Engineer: The target is dCMP deaminase from Lactobacillales: MTRPSLDQYFMEIAQLTSSRGTCDRRYVGALVVRDRHIIATGYNGSVSGDVHCDEVGHKIENGHCIRTVHAEQNALIQCAKYGESTEGTIIFVTDFPCLICTKLVIQAGISEIVYGREYGDTDYAKELLKSAGISIRKYQIVD

The starting design is a 64-residue minibinder: SDEFSEEELEEEKEILEAIARANGRGSEFFEEFIELLEEAKTTEELEEFVRKFRKEMREYRKKN

How does it sit?

Analyst: All structures and outcomes here are computed, not measured. The binder's first and third helices cover target Y9, I13 and L16. Around that hydrophobic patch, binder E8 pairs with target R36, and binder R54 with target E12 and D143.

Engineer: Binder L16, in helix 1, rests against target Y9 and I13, while L46, in helix 3, grazes that tyrosine. If L16M+L46I were the only difference, would binding remain the same?

Analyst: No, predicted binding would decrease sharply. The mutant has no reliable placement, so contacts cannot explain why.

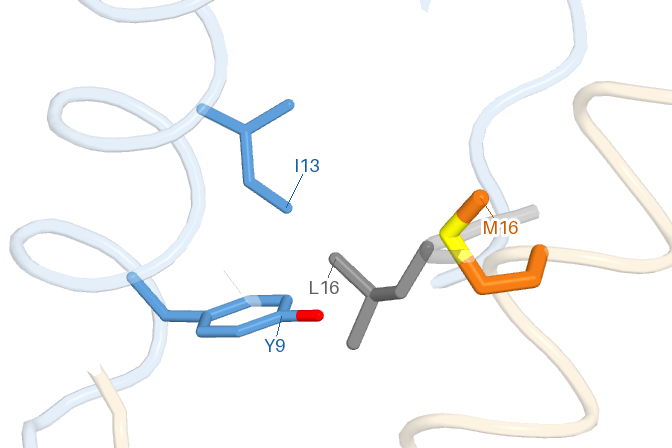
L16M beside target Y9 and I13, with the old side chain gray, the new orange and target residues blue. Throughout, dashed lines are the polar contacts of just the one model drawn; some don't hold up in repeat predictions, and the text doesn't count them.

Engineer: Binder E8 and R58 form salt bridges with target R36 and D143, respectively. Is E8I+R58V a downgrade?

Analyst: Yes, a large predicted downgrade, with no settled pose. Hydrophobic side chains cannot replace those charge pairs, which may explain it.

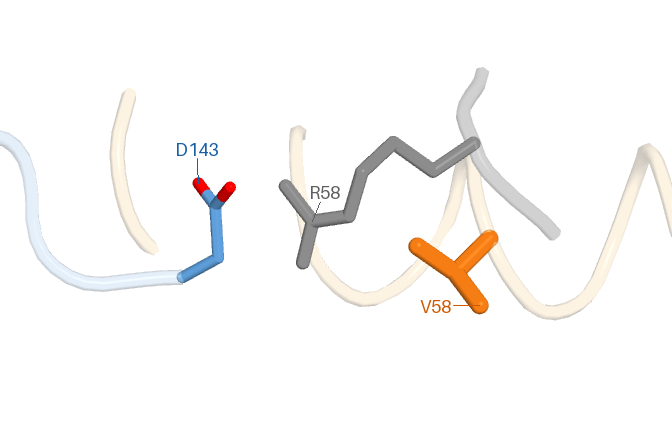
R58V near target D143, overlaid on the earlier pose.

Engineer: Binder L16 touches target Y9 and I13, and binder I19 touches target L16. What happens to affinity with L16M+I19A?

Analyst: Predicted affinity falls steeply, and docking becomes uncertain. Flexible methionine and small alanine may cover the patch poorly.

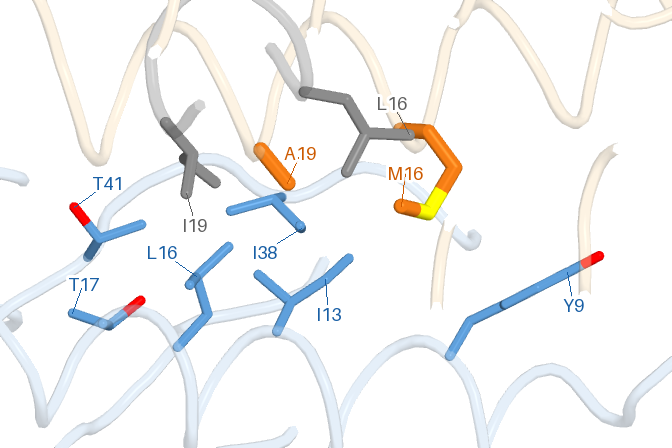
L16M+I19A facing target Y9, I13 and L16.

Engineer: Binder I15 lies against target I38, and binder L16 against target Y9 and I13. Does I15W+L16F raise, lower or preserve binding?

Analyst: It lowers predicted binding greatly, leaving no convincing complex. The aromatic rings may be too bulky for this face of helix 1.

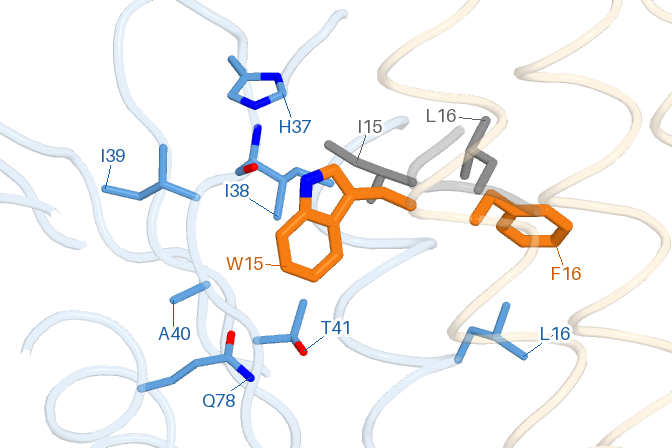
I15W+L16F near target L16, H37 and I38.

Engineer: Binder S1 hydrogen-bonds through its backbone to target R36. Binder R54, besides its salt bridges, lies along target Q15 and L16. What is expected of S1E+R54F?

Analyst: Binding is likely much impaired, with the pose unresolved. Losing the positive charge beside target E12 and D143 is a plausible cause.

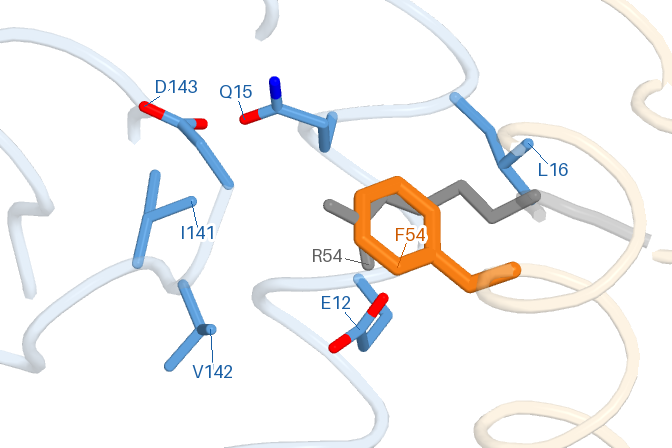
R54F among target E12, Q15, L16 and D143.

Engineer: Binder I19 meets target L16, while binder T43 skims target R3 and L6. How does I19L+T43P rank against the start?

Analyst: Far below it in predicted binding, without a dependable pose. Proline may disturb the beginning of helix 3, though its effect is not isolated.

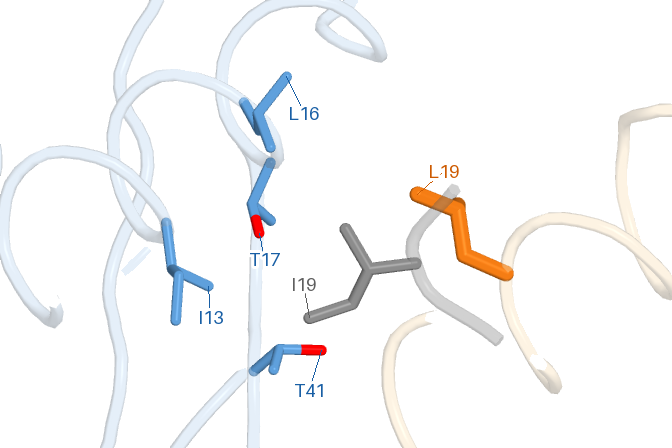
I19L near target I13 and L16, overlaid on the earlier pose.

Engineer: Binder N23 hydrogen-bonds to target S19 and touches R20. Binder V50 sits against target Y9, E12 and I13. With only N23I+V50A changed, would binding stay the same?

Analyst: No, predicted binding would increase, making this the best design so far. Binder I23 contacts target L16, S19 and R20, while A50 only brushes the target helix. Binder E12 and T43 gain packing against target Y9, although binder L16 loses it and binder E12 loses its bond to target H37. Isoleucine may extend the hydrophobic cover and alanine may let the helices resettle, but their contributions are inseparable.

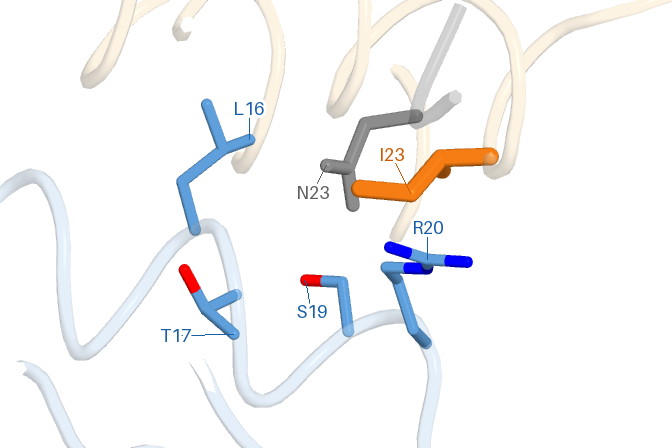
N23I beside target L16, S19 and R20.

Engineer: In that design, binder E3's backbone bonds to target R36, and binder E12 bonds to target Y9. Should E3Y+E12Y count as a downgrade?

Analyst: Yes, a severe one in the predictions, with no clear docking. Tyrosine at position 12 may crowd a site suited to glutamate.

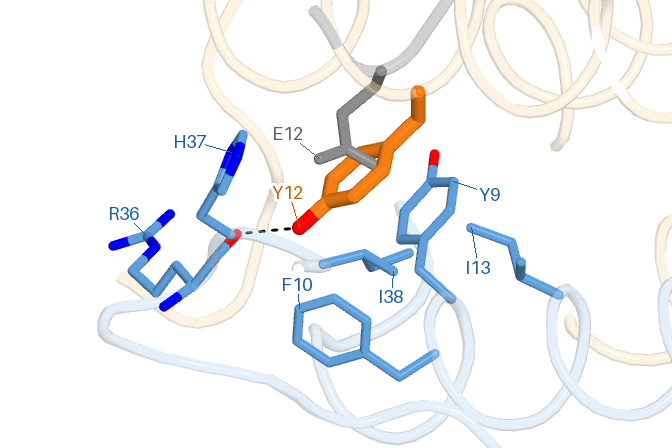
E12Y near target Y9, H37 and I38.

Engineer: Binder L16 now touches target I13, and binder R61 bonds to the backbone of target S19. What does L16I+R61W do to affinity?

Analyst: Computed affinity drops sharply, and placement is unreliable. Bulky tryptophan may fail to reproduce arginine's hydrogen bond.

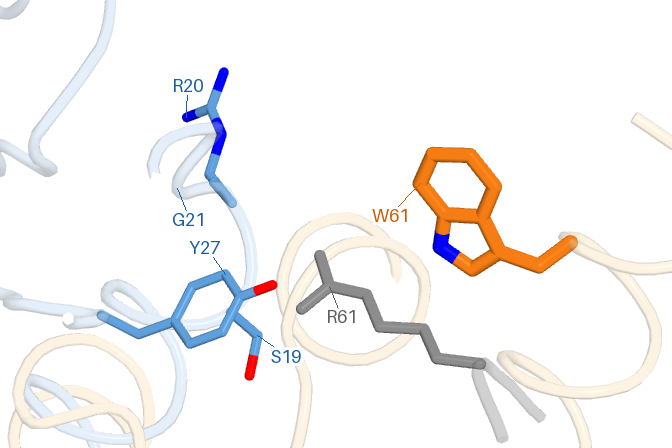
R61W near target S19 and R20, overlaid on the earlier pose.

Engineer: Binder F4, in the opening loop, nestles against target L6 and Y9, and binder R51 against target E12. Does F4W+R51F raise, lower or preserve binding?

Analyst: It lowers modelled binding greatly, with no trustworthy pose. Tryptophan may not fit, and phenylalanine is a poor partner for an acidic residue.

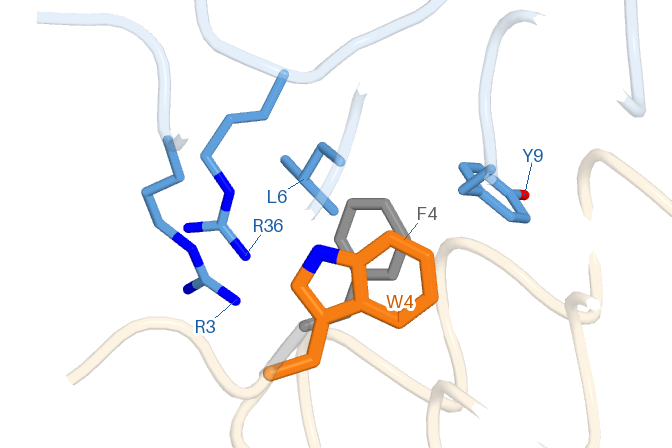
F4W beside target L6, Y9 and R36.

Engineer: Binder L46 contacts target Y9, while binder R54 pairs with target E12 and lies along Q15 and L16. What is expected of L46M+R54K?

Analyst: Binding is likely much impaired, and no pose is secure. Lysine keeps the charge, so arginine's reach and shape may matter, unless methionine is responsible.

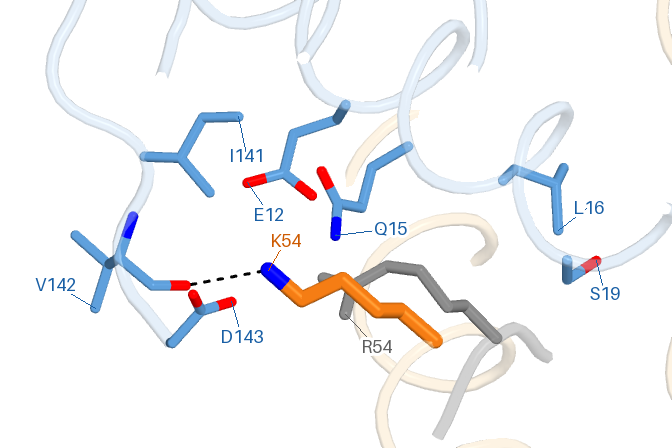
R54K beside target E12, Q15 and L16.

Engineer: Binder I19 touches target L16. Binder E47 touches target Q8 and Y9, bonding to the latter's backbone. Where does I19N+E47N rank?

Analyst: Far below the best design so far in predicted binding, with docking unresolved. Polar asparagine at position 19 probably suits the target's leucine poorly.

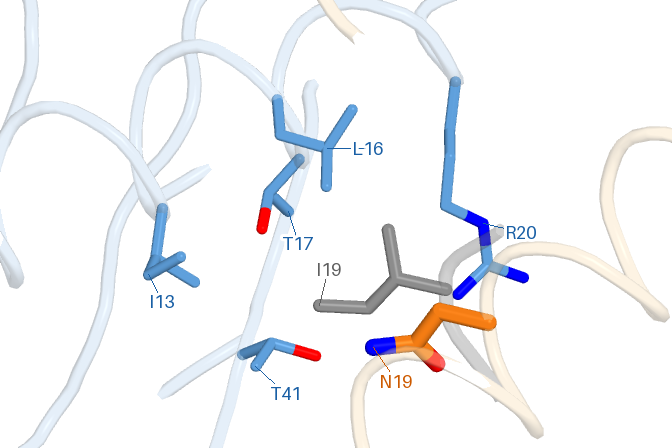
I19N near target I13 and L16, overlaid on the earlier pose.

Engineer: Binder L16 touches target I13, while binder E44 has no persistent contact. Would L16I+E44L leave binding unchanged?

Analyst: No, predicted binding would increase, and both substitutions carry forward. Binder I16 reaches target Y9 as well as I13, binder I19 gains target R20, and binder R51 forms a salt bridge with target E12. L44 still has no lasting contact. Isoleucine's branching may fit the patch better, though L44 could act indirectly. This also casts suspicion on R61W in the earlier pairing.

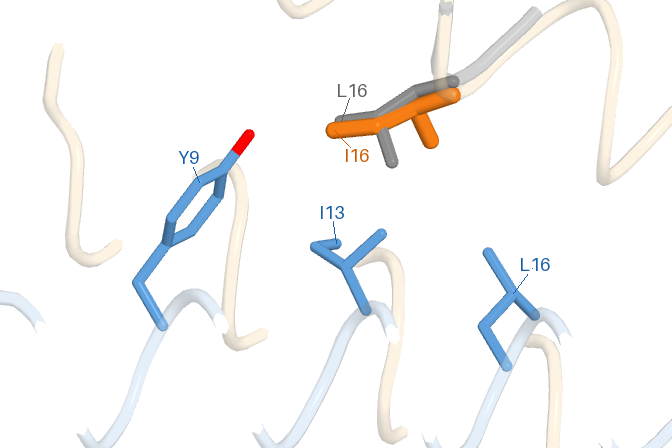
L16I facing target Y9, I13 and L16.

Engineer: Binder E8 pairs with target R36, and binder R51 with target E12. Is E8D+R51L a downgrade?

Analyst: Yes, a large predicted one, lacking a credible pose. Leucine cannot form a salt bridge, and the shorter aspartate may not reach its partner.

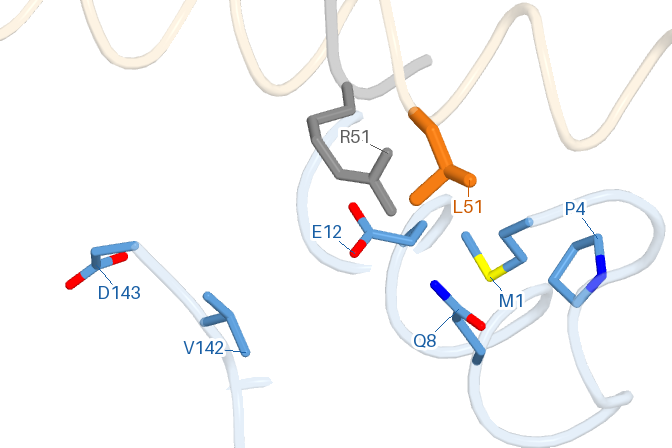
R51L near target E12, V142 and D143.

Engineer: Binder D2 bonds to target S5 and touches L6, while binder E12 bonds to target Y9. What happens to affinity with D2S+E12L?

Analyst: Predicted affinity falls a long way, and placement is uncertain. Leucine's side chain cannot hydrogen-bond, which again suggests that glutamate matters here, though D2S may contribute.

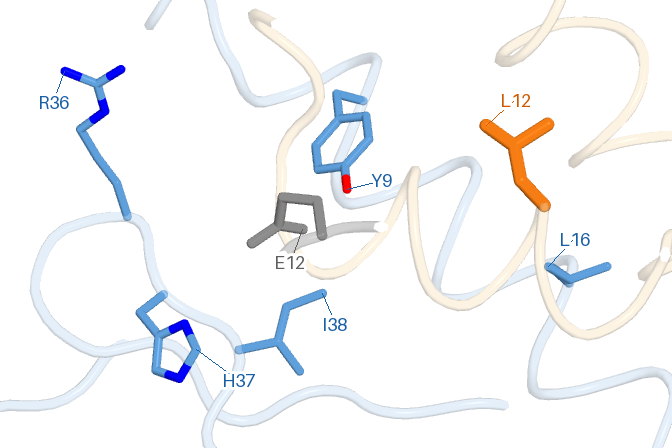
E12L near target Y9 and H37, overlaid on the earlier pose.

Engineer: Binder E8 pairs with target R36, and binder I15 touches target I38. Does E8Q+I15M raise, lower or preserve binding?

Analyst: It roughly preserves predicted binding and is not kept. Binder Q8 bonds to target R36's backbone and touches H37, while binder M15 retains target I38. New polar contacts may offset the lost salt bridge.

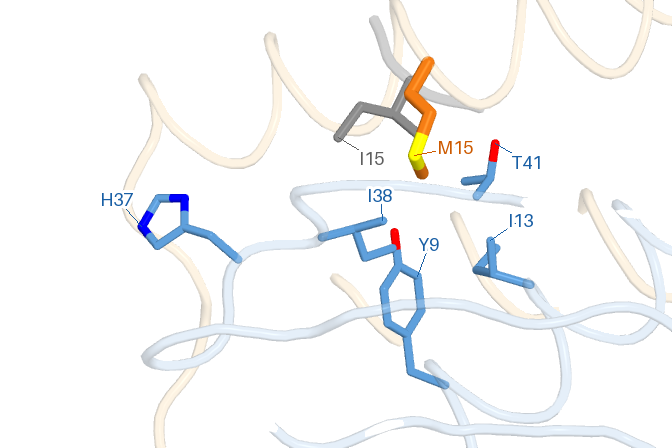
I15M beside target H37 and I38.

Engineer: Binder I15 still touches target I38. Binder E47 bonds to target Q8 and lies against target Y9 and E12. What is expected of I15V+E47A?

Analyst: Binding is likely improved, and this becomes the best design so far. Binder V15 keeps target I38, and A47 keeps target Y9 and E12. Binder E12 gains hydrogen bonds to target H37 and the I38 backbone, while binder I19 loses target R20. Smaller valine may let helix 1 settle closer, and alanine may relieve repulsion from target E12. Neither is tested alone.

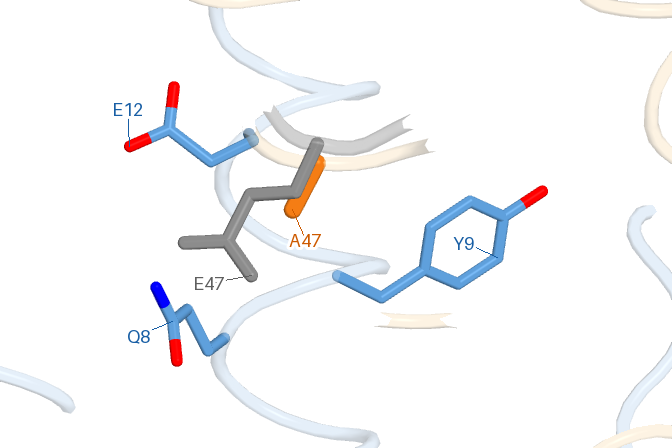
E47A beside target Q8, Y9 and E12.

Engineer: Binder E11 grazes target H37, and binder F53 rests on target L16. How does E11R+F53H rank?

Analyst: Far below the best design so far in predicted binding. Binder R11 bonds to target H37 and H53 still meets target L16, while binder R51 loses its bond to target V142's backbone. Those contacts hardly explain such a drop, though histidine may be too polar to replace phenylalanine.

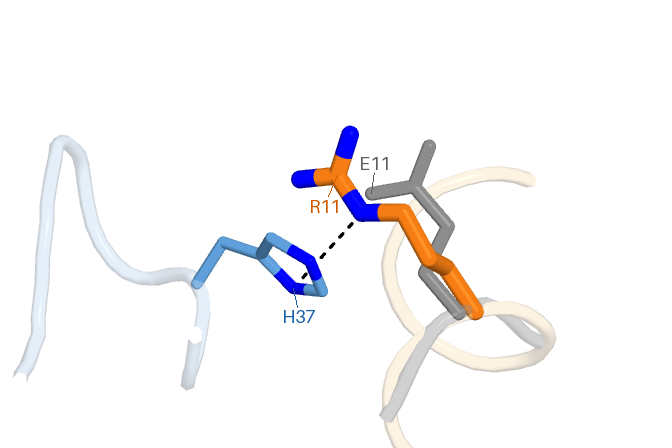
E11R beside target H37.

Engineer: Binder I19 touches target L16, and binder E48 has no stable contact. With I19L+E48R, would binding remain the same?

Analyst: Yes, predicted binding would stay about the same, so neither is kept. Binder L19 reaches target L16, T17 and R20, R48 finds no steady partner, and binder A50 loses target E12 and L16. Gains and losses may cancel. Leucine's acceptability here points toward T43P in the earlier pairing.

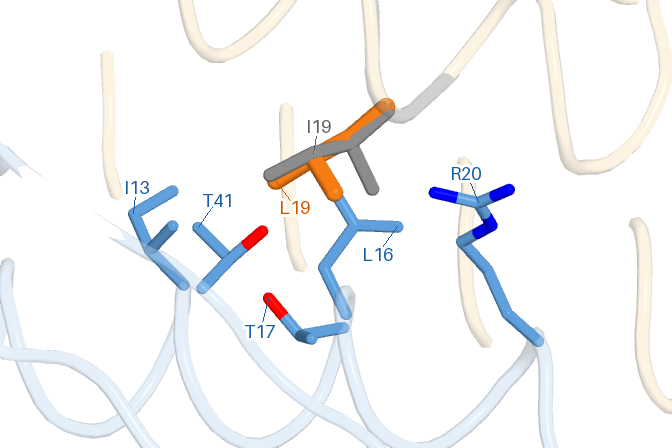
I19L beside target L16, T17 and R20.

Engineer: Which design is best overall?

Analyst: The one carrying I15V+L16I+N23I+E44L+E47A+V50A, with a confidently modelled interface and far better predicted binding than the start: SDEFSEEELEEEKEVIEAIARAIGRGSEFFEEFIELLEEAKTTLELAEFARKFRKEMREYRKKN

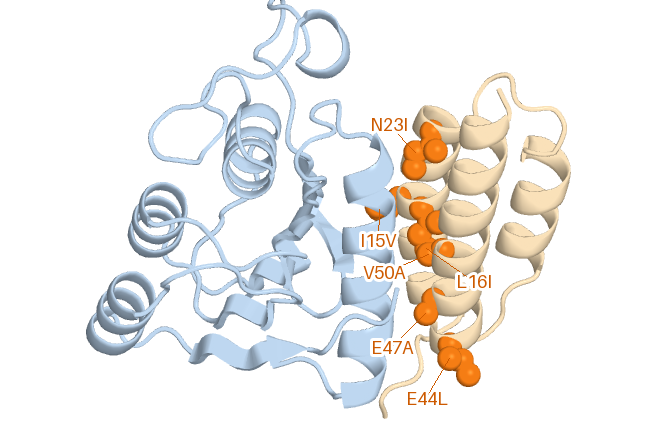
The final complex, with the target pale blue, the binder pale orange and side chains changed from the start as orange spheres.

Engineer: What does this target want from a binder?

Analyst: The predictions favor compact hydrophobic cover of target Y9, I13, L16 and I38: branched aliphatic side chains at binder positions 15, 16, 19 and 23, alanines at 47 and 50, and phenylalanines at 4 and 53. Around that, they favor binder E12 bonding to target Y9 and H37, arginines at 51 and 54 pairing with target E12, and glutamate or glutamine at 8 facing target R36.

Because substitutions come in pairs, individual warnings are inferences. Still, the predictions argue against aromatics at binder positions 12, 15 and 16, small or polar residues at 19, proline at 43, and replacing the interface arginines of helix 3.